Q: The target is 4a-hydroxytetrahydrobiopterin dehydratase from Leptospira.

Target sequence: MGNSPVPHSVEQIRKELPPTWKITTVDAVSKIVRVYKLSQYLDGIKVITVLANLANDMDHHPEILLSYSSVRVEVYTHSLKGLSSFDLQFALSAENLLSDL

Starting minibinder: SRRELLEEIRRILDELERKGARDVEDFRRYKERVKRLLEKLGDQDQARIAERIYRRFAEEAAKLGEGQKRKLLKSAVDTFISLFRVWLKIQLSR

Predicted starting complex, target first:
Amino acid sequence: MGNSPVPHSVEQIRKELPPTWKITTVDAVSKIVRVYKLSQYLDGIKVITVLANLANDMDHHPEILLSYSSVRVEVYTHSLKGLSSFDLQFALSAENLLSDL
Amino acid sequence: SRRELLEEIRRILDELERKGARDVEDFRRYKERVKRLLEKLGDQDQARIAERIYRRFAEEAAKLGEGQKRKLLKSAVDTFISLFRVWLKIQLSR
Repeated sequence: MGNSPVPHSVEQIRKELPPTWKITTVDAVSKIVRVYKLSQYLDGIKVITVLANLANDMDHHPEILLSYSSVRVEVYTHSLKGLSSFDLQFALSAENLLSDL
Repeated sequence: SRRELLEEIRRILDELERKGARDVEDFRRYKERVKRLLEKLGDQDQARIAERIYRRFAEEAAKLGEGQKRKLLKSAVDTFISLFRVWLKIQLSR
């Protein structure tokens, strides 16, 4: 029984990644990124709360940056220095939970 | 078979979404049904996620009065359904 995530290629991720999420690769480390635009700064706290709860439920934690007009979310699988199905599930779940925003 | 187990999980989520969970114990029973199927599929990571959602809810619910507990239950159930529907979509697309 392995607790290690199964690696996913960029091509595998692109097939199912929501179009609102972008794939970035820097120094051979691929990550996925979503930017939520905010009309009010405090709406960012609501976005972060949803994402943080999701991260804790999945035991898979992104980097989240709150700025005046946006929340930037960046997730990847650290042990792989790349992407796994957990990153995809995070992105799809985040879109489902936040689609009304 | 793998597909039969996935479809059974889908049916449980459909039932839970339609009926809601009546109380903490009812949600626990739904969580156990899904967790058992995830374990049969060999997906220990998803089984652990199912347990974490319920446990986080149960720990918070234990601190609340009945009205607040019911609101938290609705939220926890919605989170549970949403996360596993996404997971199912990924699994069934293969």

A: All structures and binding outcomes here are computational estimates, and none has been measured.

Q: The first candidate is Thr79Arg/Ser82Ala, in the binder's fourth helix. Thr79 only grazes target Asp57, while Ser82 hydrogen-bonds to target Asn96. How does it fare?

A: The calculation strongly favors it, and it becomes the running best. Arg79 forms a salt bridge with target Asp57, while Ala82 has no steady partner. The new charge pair probably explains the gain, though the two mutations are not separated here.

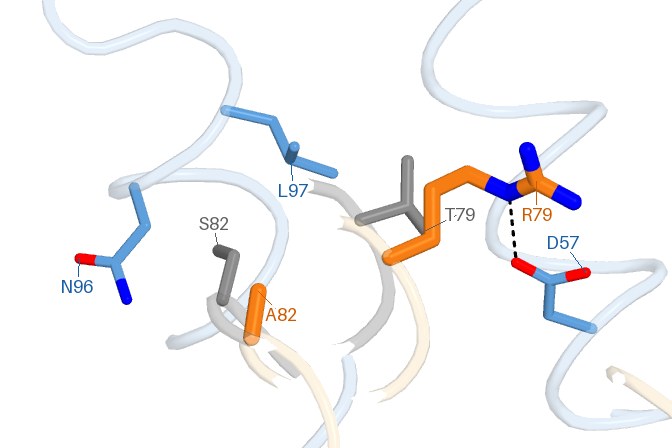
Thr79Arg/Ser82Ala is shown with old side chains in gray, new ones in orange, and target Asp57, Asn96 and Leu97 in blue. Dashes in these pictures mark polar contacts in a single prediction; only those that persist from model to model count as bonds in the text.

Q: In the same helix, binder Trp87 now only brushes target Gln89. What does Trp87Pro do?

A: It is heavily disfavored. Proline hardly reaches that glutamine either, but binder Ile90 loses contact with target Gln89 and Leu92, and binder Ser93 loses its hydrogen bond to target Glu16. Proline lacks the backbone hydrogen a helix needs, so it likely distorts this stretch.

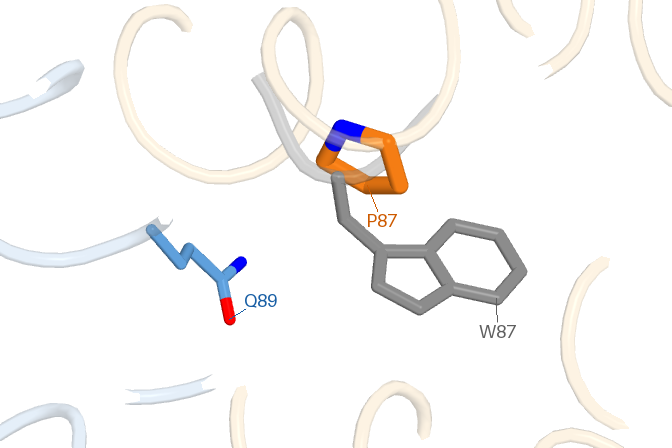
Trp87Pro is shown beside target Gln89.

Q: In the binder's third helix, Arg52 makes a salt bridge with Asp59 in a target loop. What about Arg52Asn?

A: The calculation has no real preference, so Arg52 stays. Asparagine rests against target Asp57 and hydrogen-bonds to its backbone, which may make up for the lost charge pair.

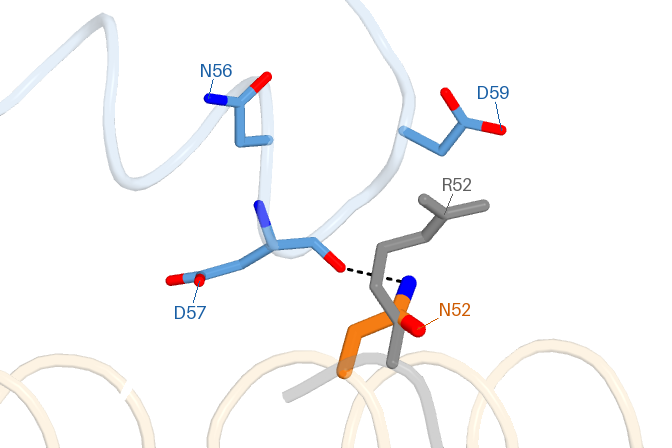
Arg52Asn appears with target Asn56, Asp57 and Asp59.

Q: Binder Leu83, in the fourth helix, lies against target Met58 and Gln89, and its backbone hydrogen-bonds to the latter. How does Leu83Ile compare?

A: It is favored and joins the running best. Isoleucine keeps the backbone bond and meets target Leu54, while binder Arg56 and Arg79 pick up target Asn53. Binder Arg52 trades its salt bridge for a bond to the backbone of target Asp57. Branching closer to the backbone may fit this hydrophobic patch better.

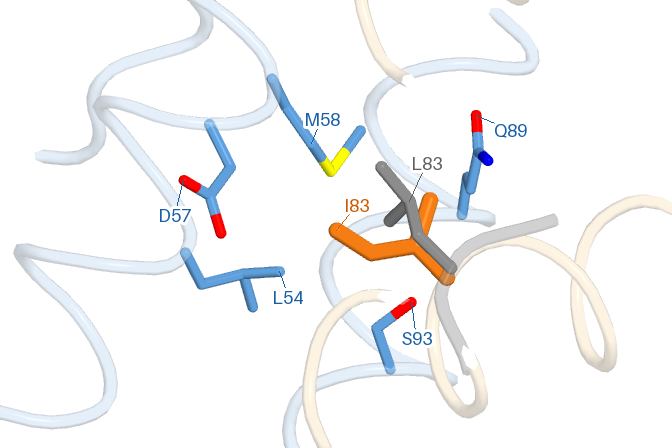
Leu83Ile is drawn among target Leu54, Asp57, Met58, Gln89 and Ser93.

Q: Binder Trp87 still only skims target Gln89. What happens with Trp87Gln?

A: The outcome is about level, and tryptophan is retained. Glutamine makes just as little contact. The aromatic ring therefore seems dispensable, which suggests that proline's penalty comes from its effect on the backbone.

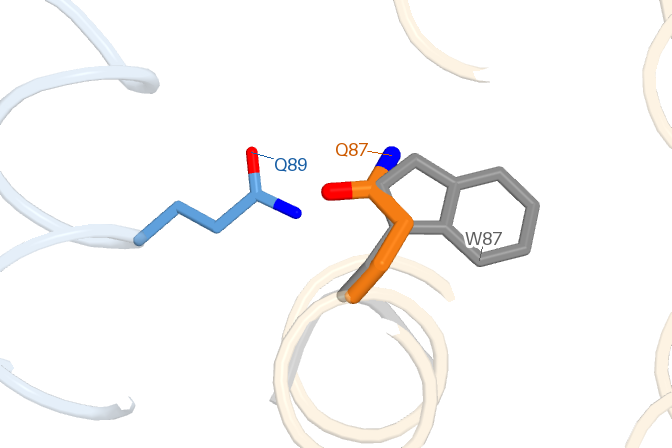
Trp87Gln is shown next to target Gln89.

Q: Binder Arg79 touches target Asn53 and Leu97 besides pairing with Asp57. What is the result of Arg79Ser?

A: The calculation disfavors it by a wide margin. Serine still hydrogen-bonds to target Asp57, but the binder shifts on the target, and its Ile49 leaves target Met58. A short, neutral side chain apparently cannot replace arginine's reach and charge.

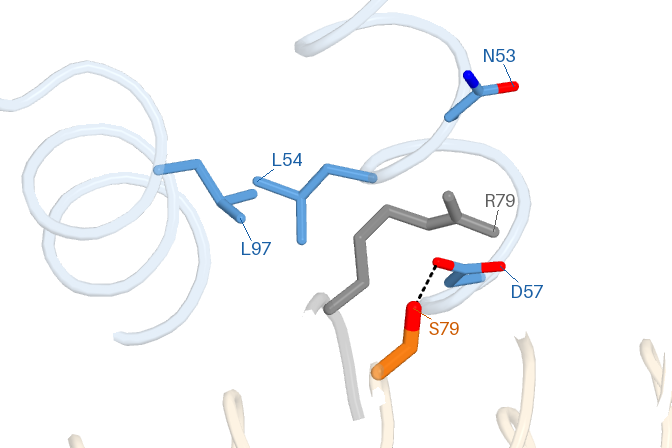
Arg79Ser appears with target Asn53, Leu54, Asp57 and Leu97.

Q: Gln44Ser/Arg52Val changes the binder's third helix. Gln44 scarcely reaches target Asn3, and Arg52 lies against target Asp57, bonding to its backbone. Where does this candidate land?

A: It is strongly disfavored. Ser44 remains peripheral, and Val52 touches target Asp57 without the hydrogen bond, although binder Arg48 gains a salt bridge to target Asp59. Valine's nonpolar side chain and modest helix preference could be responsible, but the serine may contribute too.

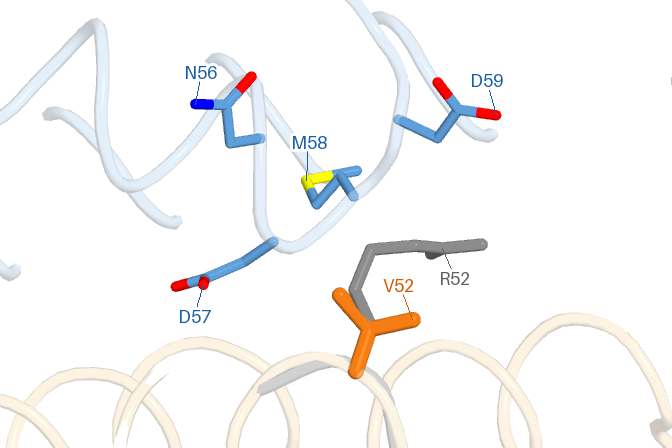
Arg52Val is drawn with target Asn56, Asp57, Met58 and Asp59.

Q: Binder Ile83 sits against target Leu54, with its backbone bonded to target Gln89. What about Ile83His?

A: That is sharply disfavored. Histidine contacts target Met58 and adds a hydrogen bond to Gln89, but gives up Leu54. Binder Arg79 also loses touch with target Asn53 and Leu97. A polar ring probably suits this patch poorly, even with the extra bond.

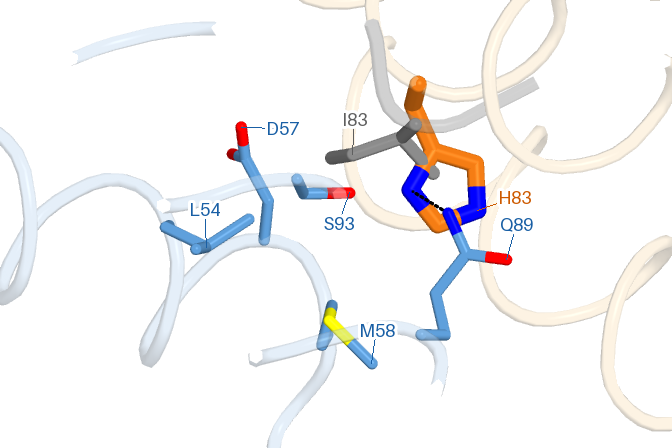
Ile83His is shown among target Leu54, Asp57, Met58, Gln89 and Ser93.

Q: In the binder's third helix, Gln46 hydrogen-bonds to target Gln89 and Ile49 leans on target Met58. How does Gln46Asn/Ile49Phe do?

A: The calculation heavily disfavors the pair. Both contacts survive, and Phe49 also reaches target Phe86, so the contacts do not readily explain the drop. Neither mutation can be blamed alone.

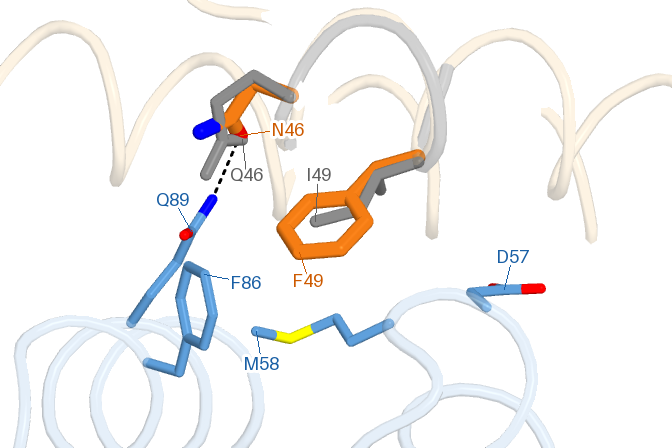
Gln46Asn/Ile49Phe appears with target Asp57, Met58, Phe86 and Gln89.

Q: Binder Val86, in the fourth helix, rests on target Gln89 and Leu92. What does Val86Ala do?

A: It is favored and is carried into the running best. Alanine keeps both contacts and adds target Ser93. The backbone of binder Ala82 now bonds to target Asn96, and binder Ile83 reaches target Met58. The smaller side chain seems to let the helices settle closer together.

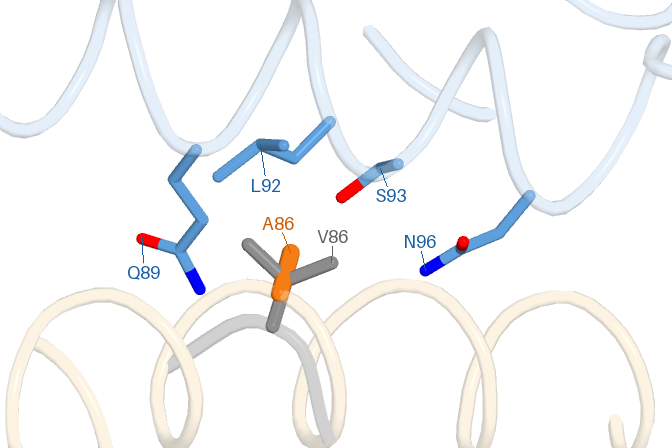
Val86Ala is drawn against target Gln89, Leu92, Ser93 and Asn96.

Q: Next is Gln46Arg/Ile83Leu. Binder Gln46 bonds to target Gln89, and binder Ile83 now covers target Leu54 and Met58. What is the outcome?

A: It is disfavored by a large margin. Arg46 bonds to target Ser85 and Gln89 and touches Phe86, while Leu83 spreads onto target Gln89 and Ser93. More contacts evidently need not mean a better fit. The earlier preference for isoleucine suggests that leucine bears part of the cost, but arginine's share is unknown.

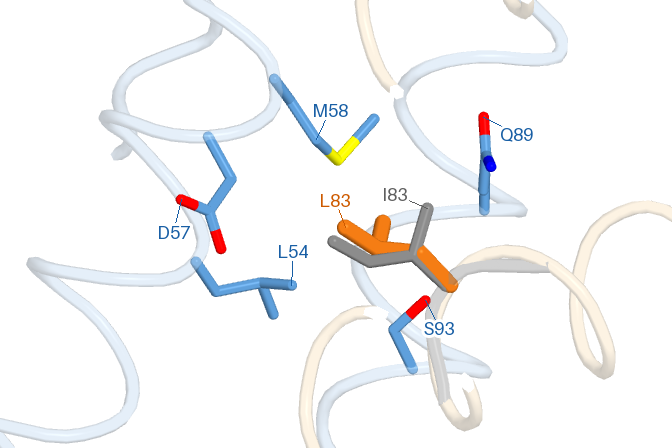
Ile83Leu is shown with target Leu54, Asp57, Met58, Gln89 and Ser93.

Q: Binder Arg79 still pairs with target Asp57 and lies along Asn53 and Leu97. How about Arg79Ile?

A: The calculation disfavors it. Isoleucine touches target Asp57 and Leu97 but cannot form a salt bridge. Together with the serine result, this points to the value of a positive charge here.

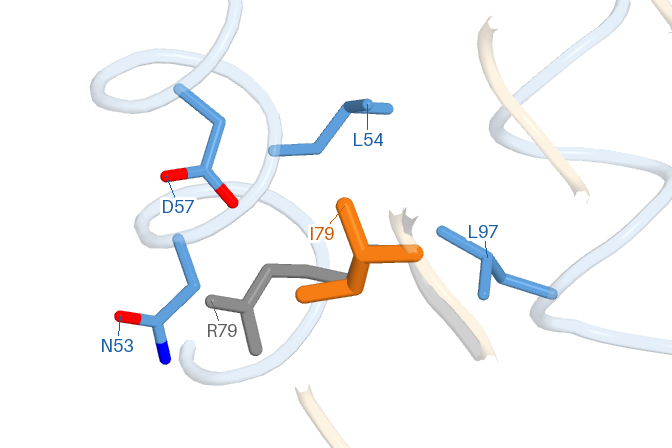
Arg79Ile appears beside target Asn53, Leu54, Asp57 and Leu97.

Q: Binder Ala86 contacts target Gln89, Leu92 and Ser93. What follows from Ala86Arg?

A: This candidate is strongly disfavored. Arginine touches target Leu92 and Asn96 but loses Gln89 and Ser93, and the backbone bond from binder Ala82 to target Asn96 disappears. Its bulk likely undoes the close approach that alanine allows.

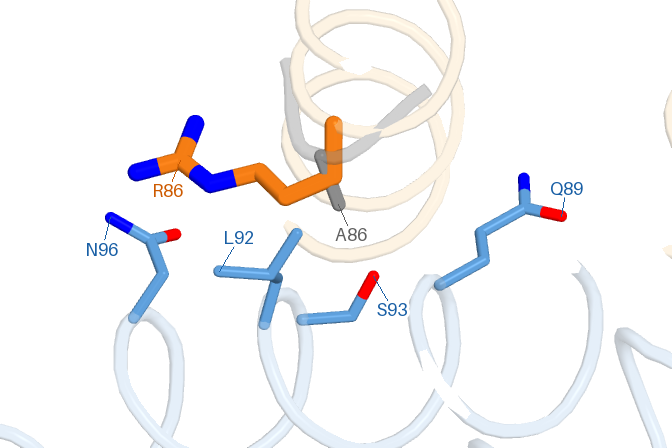
Ala86Arg is drawn with target Gln89, Leu92, Ser93 and Asn96.

Q: Glu17, in the binder's first helix, has no lasting contact with the target. Does Glu17Ser matter?

A: The calculation is essentially indifferent, and Glu17 stays. Serine finds no partner on the target either, as expected for a position away from the interface.

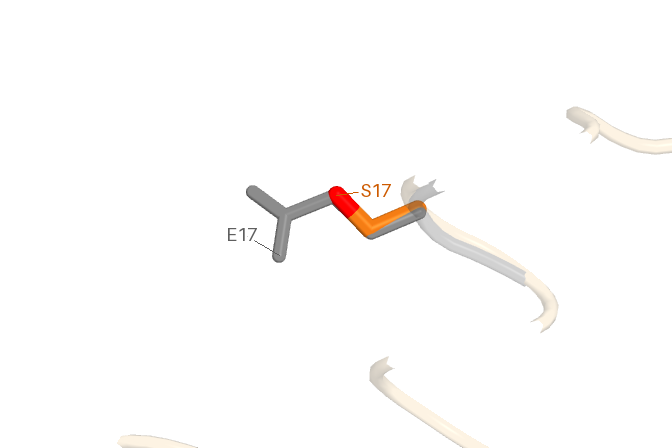
Glu17Ser is shown with no target residue near enough to draw.

Q: Binder Arg48, in the third helix, makes only glancing contact with target Asn3. And Arg48Ile?

A: It is neither favored nor disfavored, so the running best stands. Isoleucine makes no consistent target contact, which suggests that the original touch contributes little.

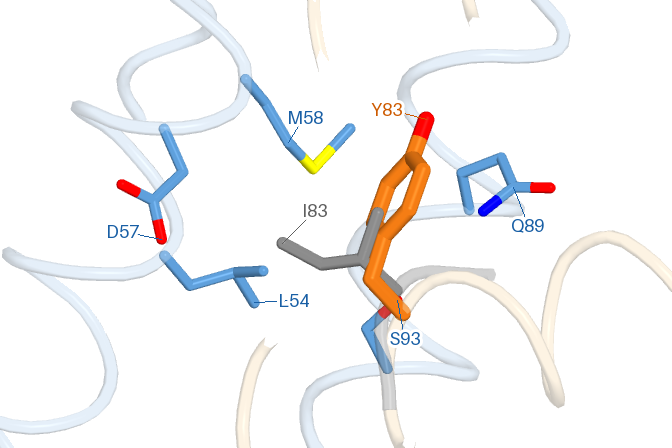
Arg48Ile appears near target Gly2 and Asn3.

Q: Consider Arg56His/Ile83Tyr. Binder Arg56, in the third helix, hydrogen-bonds to target Asn53, touches Asn56 and pairs with Asp57. Binder Ile83 contacts target Leu54, Met58 and Gln89. How do the mutations fare?

A: They are heavily disfavored. His56 loses target Asn53 and holds Asp57 by a hydrogen bond instead of a salt bridge. Tyr83 loses target Leu54 and the backbone bond to Gln89, and binder Gln46 also lets go of that glutamine. Lost charge and an oversized ring are both plausible causes.

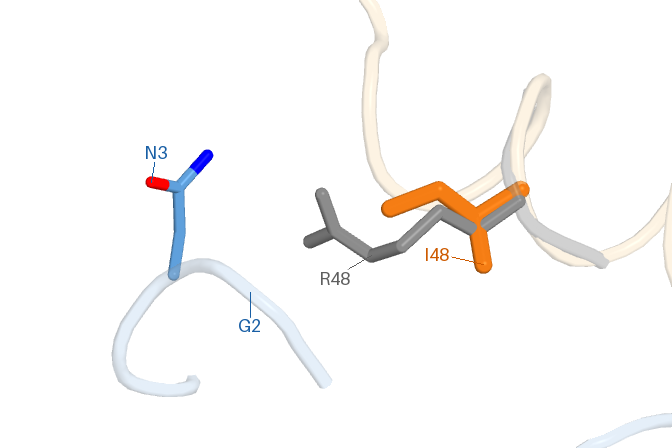
Ile83Tyr is drawn among target Leu54, Asp57, Met58, Gln89 and Ser93.

Q: Binder Ile90, late in the fourth helix, lies across target Leu88, Gln89 and Leu92. What does the calculation make of Ile90Ala?

A: It disfavors the change. Alanine loses those contacts and only brushes target Glu16. This position appears to need a larger hydrophobic side chain to reach the target's leucines.

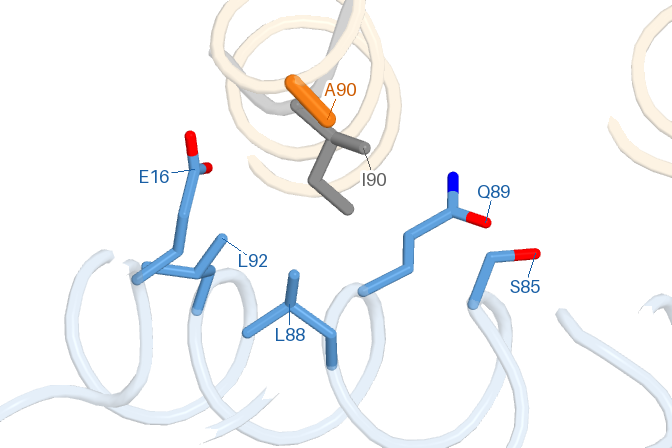
Ile90Ala is shown with target Glu16, Ser85, Leu88, Gln89 and Leu92.

Q: Ile53Val/Asp78Lys spans the binder's third and fourth helices. Ile53 rests against target Asp57, and Asp78 hardly meets target Leu97. What happens?

A: The result is much the same, and neither mutation is kept. Val53 preserves the contact with target Asp57, and Lys78 settles against target Leu97 with no evident net benefit.

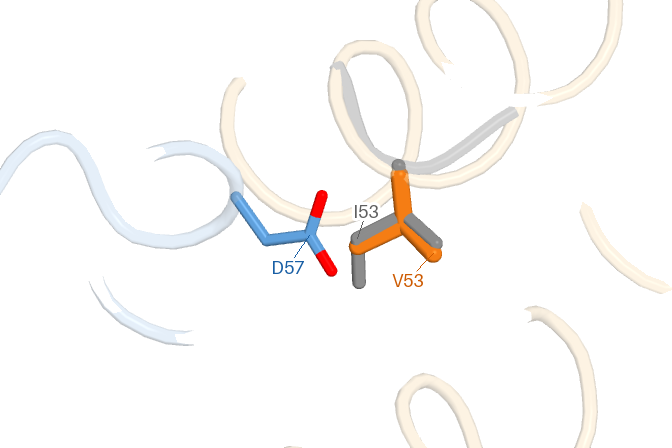
Ile53Val appears beside target Asp57.

Q: Which design comes out best overall?

A: It is the one carrying Thr79Arg/Ser82Ala/Leu83Ile/Val86Ala. The calculation strongly favors it over the start, and its interface is predicted with confidence.

Its sequence: SRRELLEEIRRILDELERKGARDVEDFRRYKERVKRLLEKLGDQDQARIAERIYRRFAEEAAKLGEGQKRKLLKSAVDRFIAIFRAWLKIQLSR

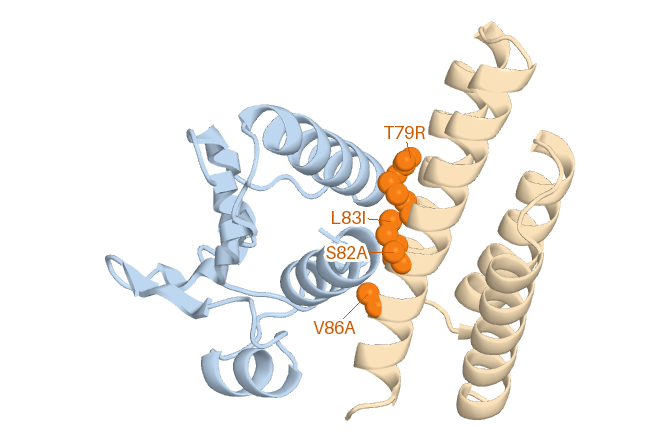
The whole complex is shown with the target in pale blue, the binder in pale orange and side chains that differ from the start as orange spheres.

Q: What does this target want from a binder?

A: The predictions favor long, positive side chains around target Asp57, supplied by binder Arg56 and Arg79, with the clearest evidence for Arg79. Along the binder's fourth helix, they favor nonpolar residues sized to each site: isoleucine at 83 against target Leu54 and Met58, a small alanine at 86 against target Gln89, Leu92 and Ser93, and a larger isoleucine at 90 over target Leu88 and Leu92.

In the binder's third helix, the favored design keeps Gln46 bonded to target Gln89 and Ile49 against target Met58, while position 52 accepts arginine or asparagine, both hydrogen-bond donors. Binder positions 17, 48 and 87 appear more tolerant, provided the helices stay intact.

The predictions argue against proline at 87, removing the charge at 79, a polar ring at 83, bulk at 86 and trimming the side chain at 90.